How can a small helical protein grip a surface that mixes charge and grease? This site, on a bacterial polymerase nucleotidyl transferase domain-containing protein, sets arginines and acidic side chains among nonpolar patches, and a binder must accommodate them all. Every structure and binding effect described here is predicted by computation, not measured.

The target: MGAPDFFRNVTGLNQINYRVDPNTFTMGGLGYGSYNAPRGIPQGLTKSQFDEAGSLIRSKTGHLGDDIVVQGSRAGGTAKATSDIDIGVRVSPDEFDGLVKARFGTPNPGSAKERTMLHAIQTGKIQAGEAGLRGLRRELQGKLGMDVDLSVIRRGGPFDQPPTIPVP

The starting 64-residue minibinder: MTYAERLRRDFEELQRERPGLSEEAVRRILRRALYDYVIEMPDEEYREFLRAARELFEAWRRRR

Predicted structure:
Amino acid sequence: MGAPDFFRNVTGLNQINYRVDPNTFTMGGLGYGSYNAPRGIPQGLTKSQFDEAGSLIRSKTGHLGDDIVVQGSRAGGTAKATSDIDIGVRVSPDEFDGLVKARFGTPNPGSAKERTMLHAIQTGKIQAGEAGLRGLRRELQGKLGMDVDLSVIRRGGPFDQPPTIPVP
Amino acid sequence: MTYAERLRRDFEELQRERPGLSEEAVRRILRRALYDYVIEMPDEEYREFLRAARELFEAWRRRR
């Protein structure tokens, strides 16, 4: 049994890994969903917060290029106060494959590392920890006061979905 | 130190920094921990790591 299967079977923890759904449940209706963030600012952030986050992200991700976006409910305006912020560094398919190889190498057959690698390839999403960006994710969480979902996304893949807001 | 020991330490620190986490958040955090360590964790530590994650979740759930 690989790591994703274990978490899925025991606690349902891997359900969050598969939440690529622009219709993530919100408190619906006009109260929460009618909040009008300034154009180009993710829901729940001030411009100052967004600018500071962008500066921090770009300081640590220059080796991955400059195509960085906020996705998910905070980009779409459907976030709840407790929603995380989804941040994706988008890269070409060739760059994505190169990063997978550089980070995972050739895992032992049947290992948790192999299953995790195959999951990243299937989804076109490399999580922050897998990409060596765990420290950046932690800093962002501290700076923004909210949970951060940080990942490297294969351009054109399943997780490269609108709506998006470019990180400054 | 083993990766299971790192997970226990990191989770205890997180609980001190952010008390009152929802069950959804705790599940997300513990699942994310695998992704945080999977590159470096030796294959033979995997079973103990998963056991630690399960125990931490159950202990947290009992105390909430």

Edits are always to the binder. Each candidate is made from, and compared with, the best design so far, called the parent.

## Candidate 1

With Ile39 changed to His, would the binder hold the target more firmly? No, far less firmly, the prediction says. In helix 2, Ile39 rests against the target's Arg103, Phe104 and Glu130, its backbone hydrogen-bonding to Lys113. His keeps all this and adds a hydrogen bond to Arg103, but the binder shifts. A polar ring may suit this niche less than an aliphatic side chain.

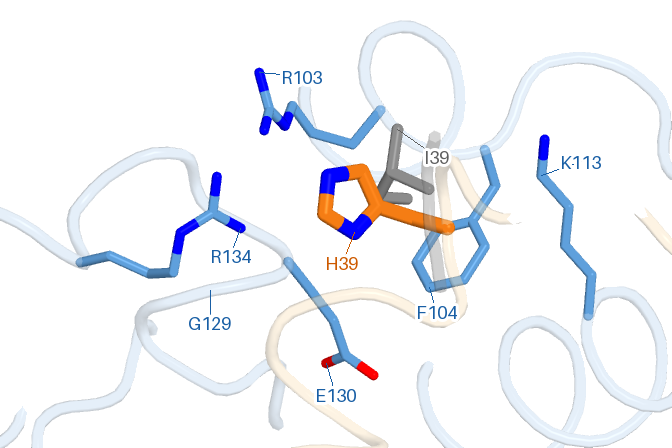
Ile39 to His near target Arg103, Phe104 and Glu130, with the old side chain gray, the new orange and target residues blue. Only one of the repeated predictions is pictured each time, with dashes for its possible hydrogen bonds; some don't hold up in repeat predictions, and the text doesn't count them.

## Candidate 2

Do Leu14 to Glu and Arg31 to His make the association less stable? No, it is predicted to become more stable. Position 14, in helix 1, has no lasting contact either way, while position 31, in helix 2, goes from leaning on target Ile16 to grazing Leu13. The binder repositions, and its loop residue Arg18 gains a salt bridge to target Asp147, which may explain the gain. Both edits carry forward, their separate effects unknown.

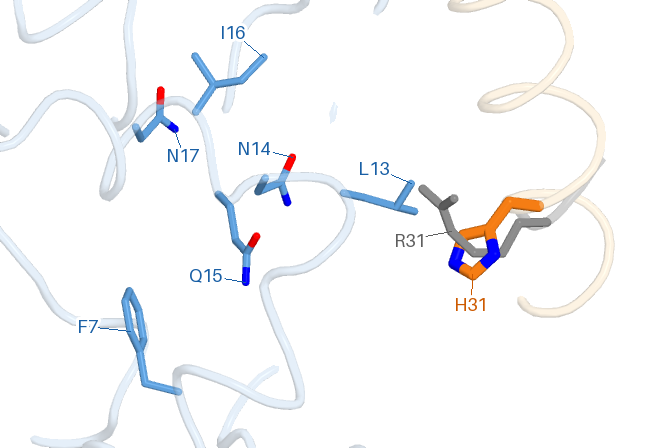
Arg31 to His near target Leu13 and Ile16.

## Candidate 3

Would Arg32 to Phe disrupt binding? No, modelled binding looks undisturbed. In helix 2, Arg32 hydrogen-bonds to the target's Gln141 and Val148 backbone but crowds the like-charged Arg137. Phe lies against Arg137 and Asp149, perhaps offsetting the lost bonds by relieving repulsion. The parent stays.

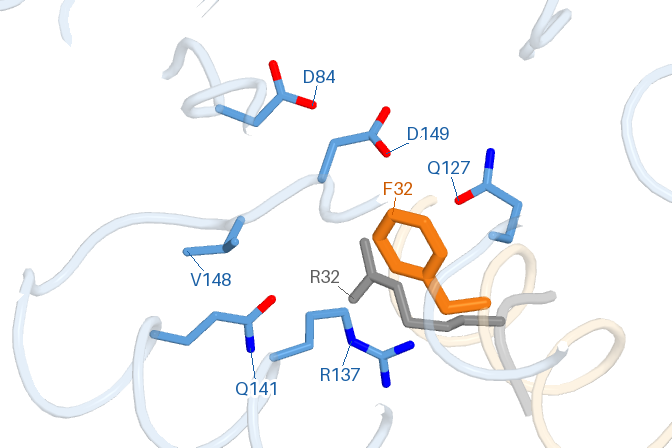
Arg32 to Phe near target Arg137, Gln141 and Asp149.

## Candidate 4

Does Asp36 to Glu compromise binding? No, it matches the parent's predicted binding. The longer acid, in helix 2, keeps the salt bridge to target Arg137, adds one to Arg134 and reaches Gly129. Either acid apparently suits these arginines, and the edit is not kept.

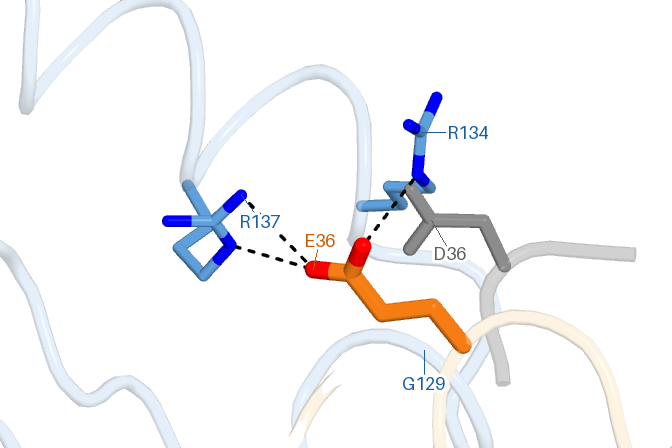
Asp36 to Glu near target Arg134 and Arg137.

## Candidate 5

Do Ala25 to Arg and Asp43 to Arg leave binding intact? No, they severely impair predicted binding. Arg25, in helix 2, forms salt bridges with target Asp84 and Asp147, which Ala hardly reached. However, position 43, in helix 3, loses its hydrogen bond to target Asn108. The binder moves, also breaking the link from its Arg28 to target Asp147 and from its Ile39 backbone to Lys113.

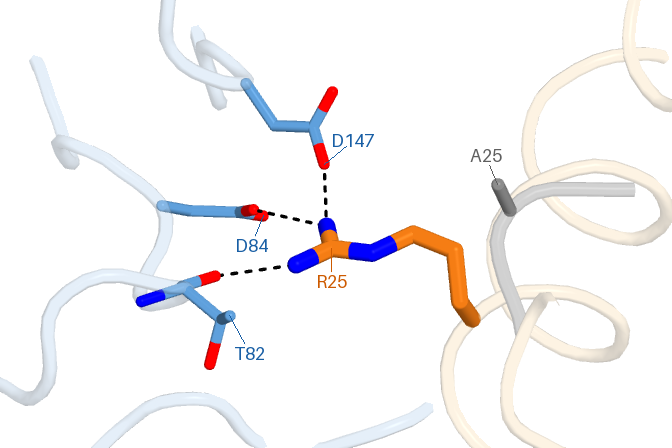
Ala25 to Arg near target Thr82, Asp84 and Asp147.

## Candidate 6

If Asp43 to Arg were made alone, would binding suffer? Yes, predicted binding would suffer greatly. Arg still touches target Asn108, but without Asp's hydrogen bond, and a new bond from binder Tyr37 to target Arg134 does not compensate. A short hydrogen-bond acceptor seems suited to this loop, and this edit could account for the previous loss by itself.

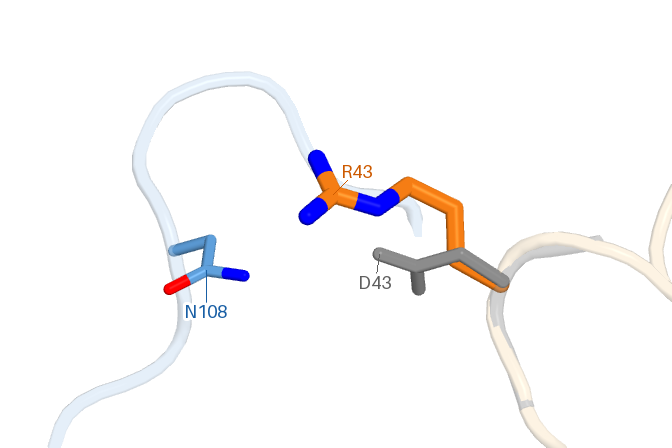
Asp43 to Arg near target Asn108, with the old binder laid onto the new pose.

## Candidate 7

Would Tyr37 to Ala give a firmer hold? No, the modelled hold is about as firm as before. This helix 2 ring only brushes target Arg134, so removing it presumably costs little. The parent is retained.

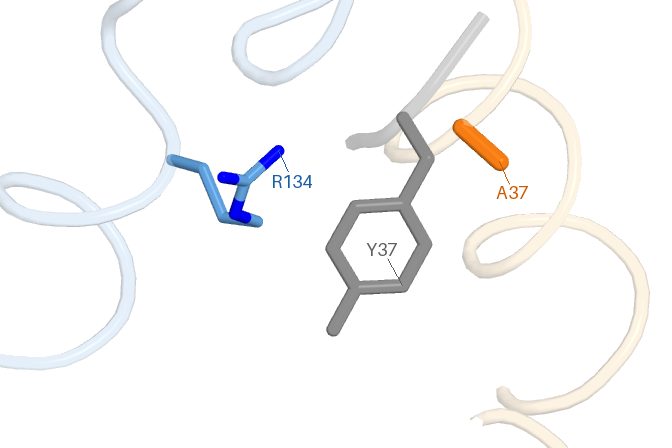
Tyr37 to Ala near target Arg134.

## Candidate 8

Does Val38 to Ile destabilize the association? No, computed stability rises. In helix 2, Val38 sits against the target's Lys113 and Thr116. Ile keeps both and reaches Ala112 as the binder resettles, so its extra carbon probably fills spare room. This becomes the parent.

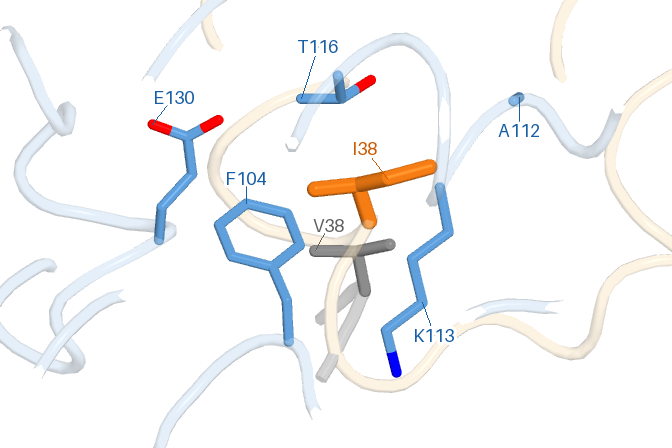
Val38 to Ile near target Ala112, Lys113 and Thr116.

## Candidate 9

Would His31 to Asn, Arg54 to Ser and Arg61 to Met disrupt binding? No, predicted binding is much the same. In a shifted pose, position 31 trades a glancing contact with target Tyr18 for packing against Phe7. In helix 3, position 54 leaves Phe7 and skims Val10, while 61 stays clear of the target. These exchanges may cancel, and none is kept.

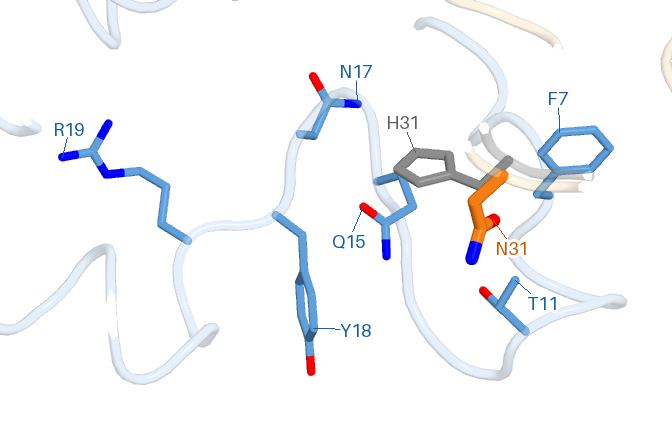
His31 to Asn near target Phe7 and Tyr18.

## Candidate 10

Do His31 to Arg, Arg32 to Asn and Ala33 to Gly compromise binding? No, they are a predicted improvement. Neither Arg31 nor Gly33 makes a lasting contact. Asn32 gives up Arg's hydrogen bonds but stays against target Arg137 without repelling it, and binder Arg28 now rests on target Asp84. Charge relief may help, though Phe32 offered that without a gain, and no edit is isolated. All three carry forward.

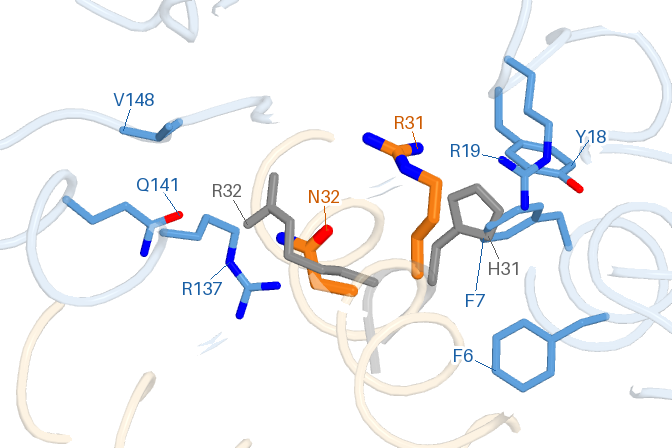
His31 to Arg and Arg32 to Asn, with target Tyr18, Arg137 and Gln141.

## Candidate 11

Do Asp36 to Glu and Asp43 to Gly leave binding intact? No, modelled binding falls sharply. Asp36 now bridges both Arg134 and Arg137 of the target, whereas Glu holds only Arg134. Gly43 loses touch with target Asn108. Since Glu36 was tolerated in an earlier parent, losing Asp43 is the likelier cause.

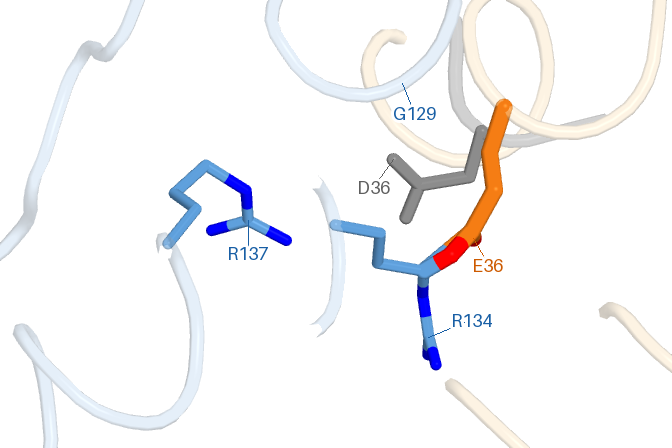
Asp36 to Glu near target Arg134 and Arg137.

## Candidate 12

With Arg18 to Tyr, Arg27 to Phe and Arg31 to Ile, would binding suffer? Yes, heavily, according to the prediction. No reliable pose emerges, so new contacts are unknown. Tyr cannot reproduce Arg18's salt bridge to target Asp147, a plausible cause, though the two helix 2 edits, at positions with little target contact, may contribute.

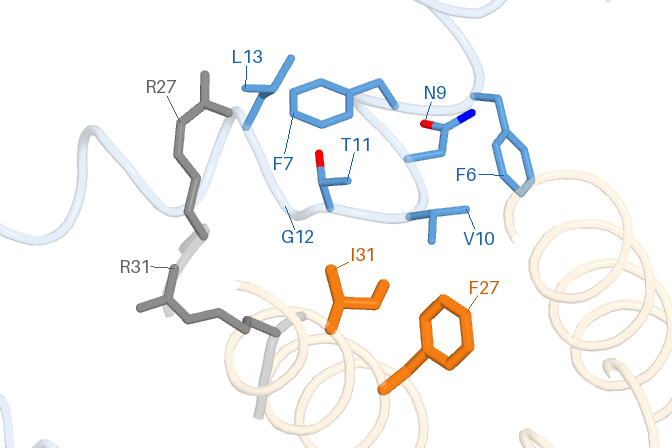
Arg31 to Ile and Arg27 to Phe near target Phe7, Val10 and Thr11.

## Candidate 13

Would Asp36 to Val tighten the binder's hold? No, the expected hold is far weaker, and the binder's placement becomes uncertain. Val offers neither charge nor side-chain hydrogen bonds, which probably leaves the target's Arg134 and Arg137 poorly partnered.

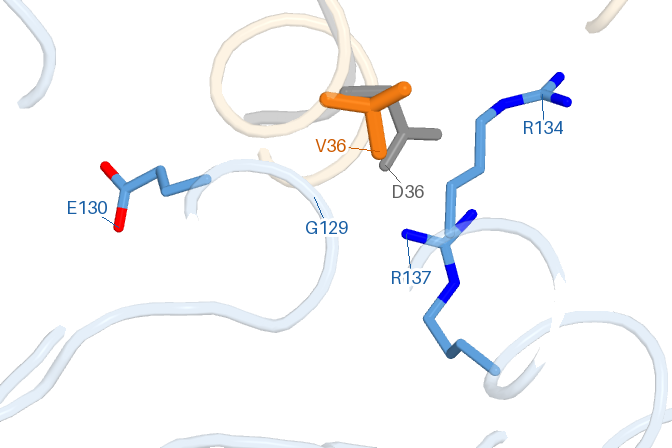
Asp36 to Val near target Arg134 and Arg137, with the variant laid onto the parent's pose.

## Candidate 14

Do Asn32 to Ala, Ile38 to Leu and Ile39 to Phe make the association less stable? Yes, much less stable in the model, with no dependable arrangement. The parent's residues fit against target Arg137, Ala112 and Phe104, respectively. Reshaping both isoleucines may spoil that fit, but the blame cannot be divided.

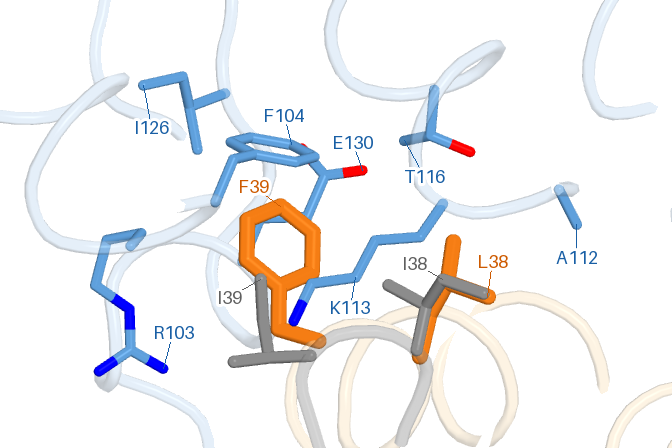
Ile39 to Phe and Ile38 to Leu near target Phe104, Ala112 and Lys113.

## Candidate 15

Would Asp36 to Gln and Leu50 to Asn disrupt binding? No, computed binding looks unchanged. Gln replaces the salt bridges with a hydrogen bond to target Arg134. In helix 3, Leu50 only grazes target Phe6, whereas Asn hydrogen-bonds to the backbone of Pro4 and Phe6 as the binder shifts. A neutral polar residue may suffice at 36, or Asn50 may compensate. The parent stays.

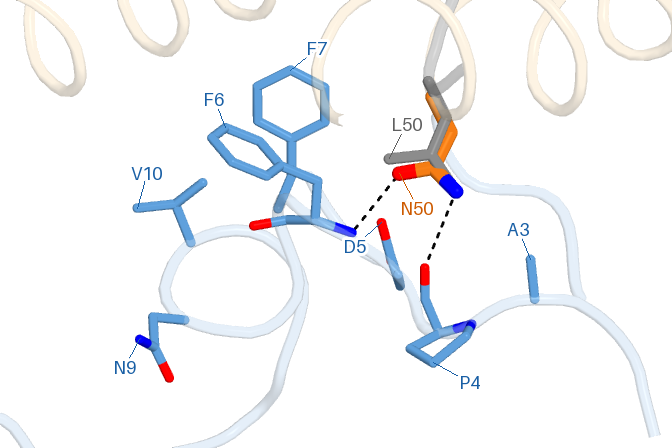
Leu50 to Asn near target Pro4, Asp5 and Phe6.

## Candidate 16

Do Arg27 to His, Ile38 to Gln and Ile39 to Phe compromise binding? Yes, predicted binding drops steeply, and no trustworthy pose is found. Arg27 scarcely meets target Thr11, so suspicion falls on the isoleucines. Gln may be too polar for the patch around target Ala112, and Phe too bulky beside Phe104.

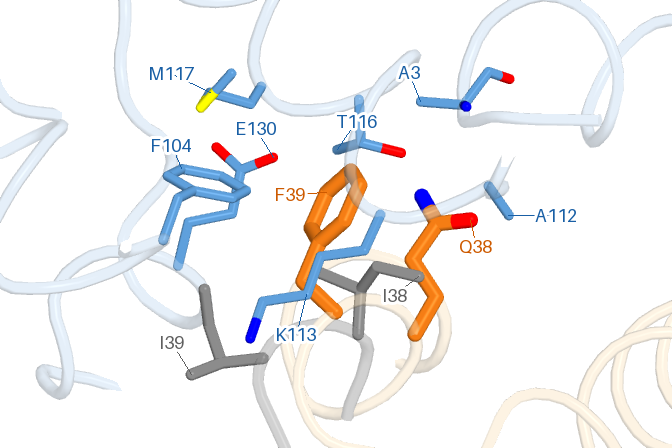
Ile39 to Phe and Ile38 to Gln near target Phe104 and Ala112, with the variant laid onto the parent's pose.

## Candidate 17

Do Glu14 to Gly, Phe49 to Met and Phe57 to Tyr leave binding intact? No, they greatly weaken modelled binding. Position 14 loses only faint contact with target Arg138 and Gln141. In helix 3, position 49 has no steady partner either way, and Tyr57 meets target Val10 as Phe does. The contacts do not explain the loss; the binder's own fold may be loosened.

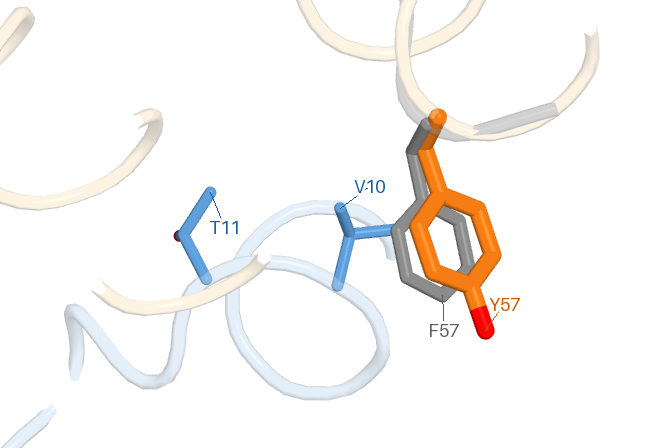
Phe57 to Tyr near target Val10 and Thr11.

## Candidate 18

If Arg18 to His, Asn32 to Lys and Asp36 to Ile were made, would binding suffer? Yes, predicted binding would suffer badly, with the pose unresolved. The edits remove the binder's Arg18 bridge to target Asp147, return positive charge beside target Arg137 and withdraw the acid that pairs with Arg134 and Arg137. Any could contribute.

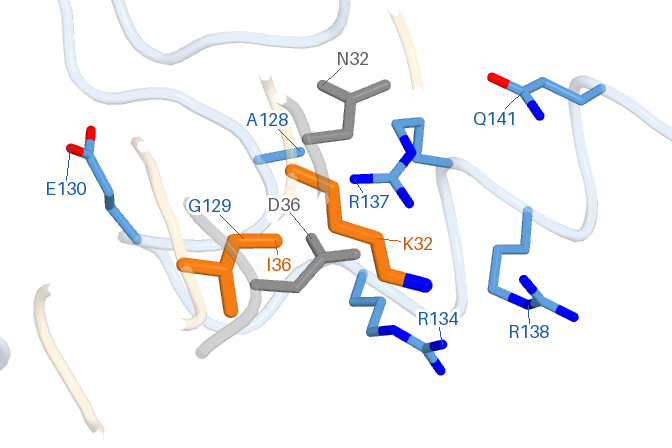
Asp36 to Ile and Asn32 to Lys near target Arg134 and Arg137, with the variant laid onto the parent's pose.

## What the target wants

The best design is candidate 10, predicted with a confident interface to bind far better than the start. It carries Glu14, Asn32, Gly33 and Ile38, with Arg31 restored.

Its sequence: MTYAERLRRDFEEEQRERPGLSEEAVRRILRNGLYDYIIEMPDEEYREFLRAARELFEAWRRRR

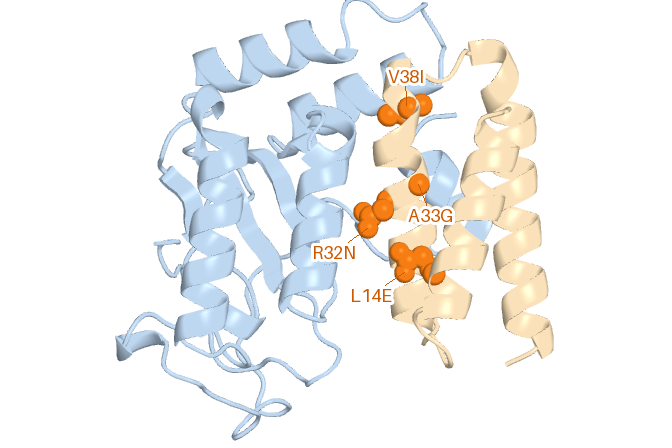
The final complex, with the target pale blue, the binder pale orange and side chains that differ from the start as orange spheres.

The predictions favor isoleucines at binder positions 38 and 39, against the target's Ala112, Lys113, Thr116 and Phe104, with binder Tyr35 alongside on target Gln127 and Glu130. Around this patch they favor complementary polar groups: binder Asp43 for target Asn108, an acid or perhaps Gln at 36 for the target's Arg134 and Arg137, and binder Arg18 and Arg28 near target Asp147. Binder positions 31, 32 and 37 appear more forgiving.

They disfavor rings at 39, nonpolar residues at 36 and giving up Asp43 or Arg18, although some of this evidence comes from combined edits. New hydrogen bonds and salt bridges bring no assured gain in predicted binding, particularly when established contacts are lost.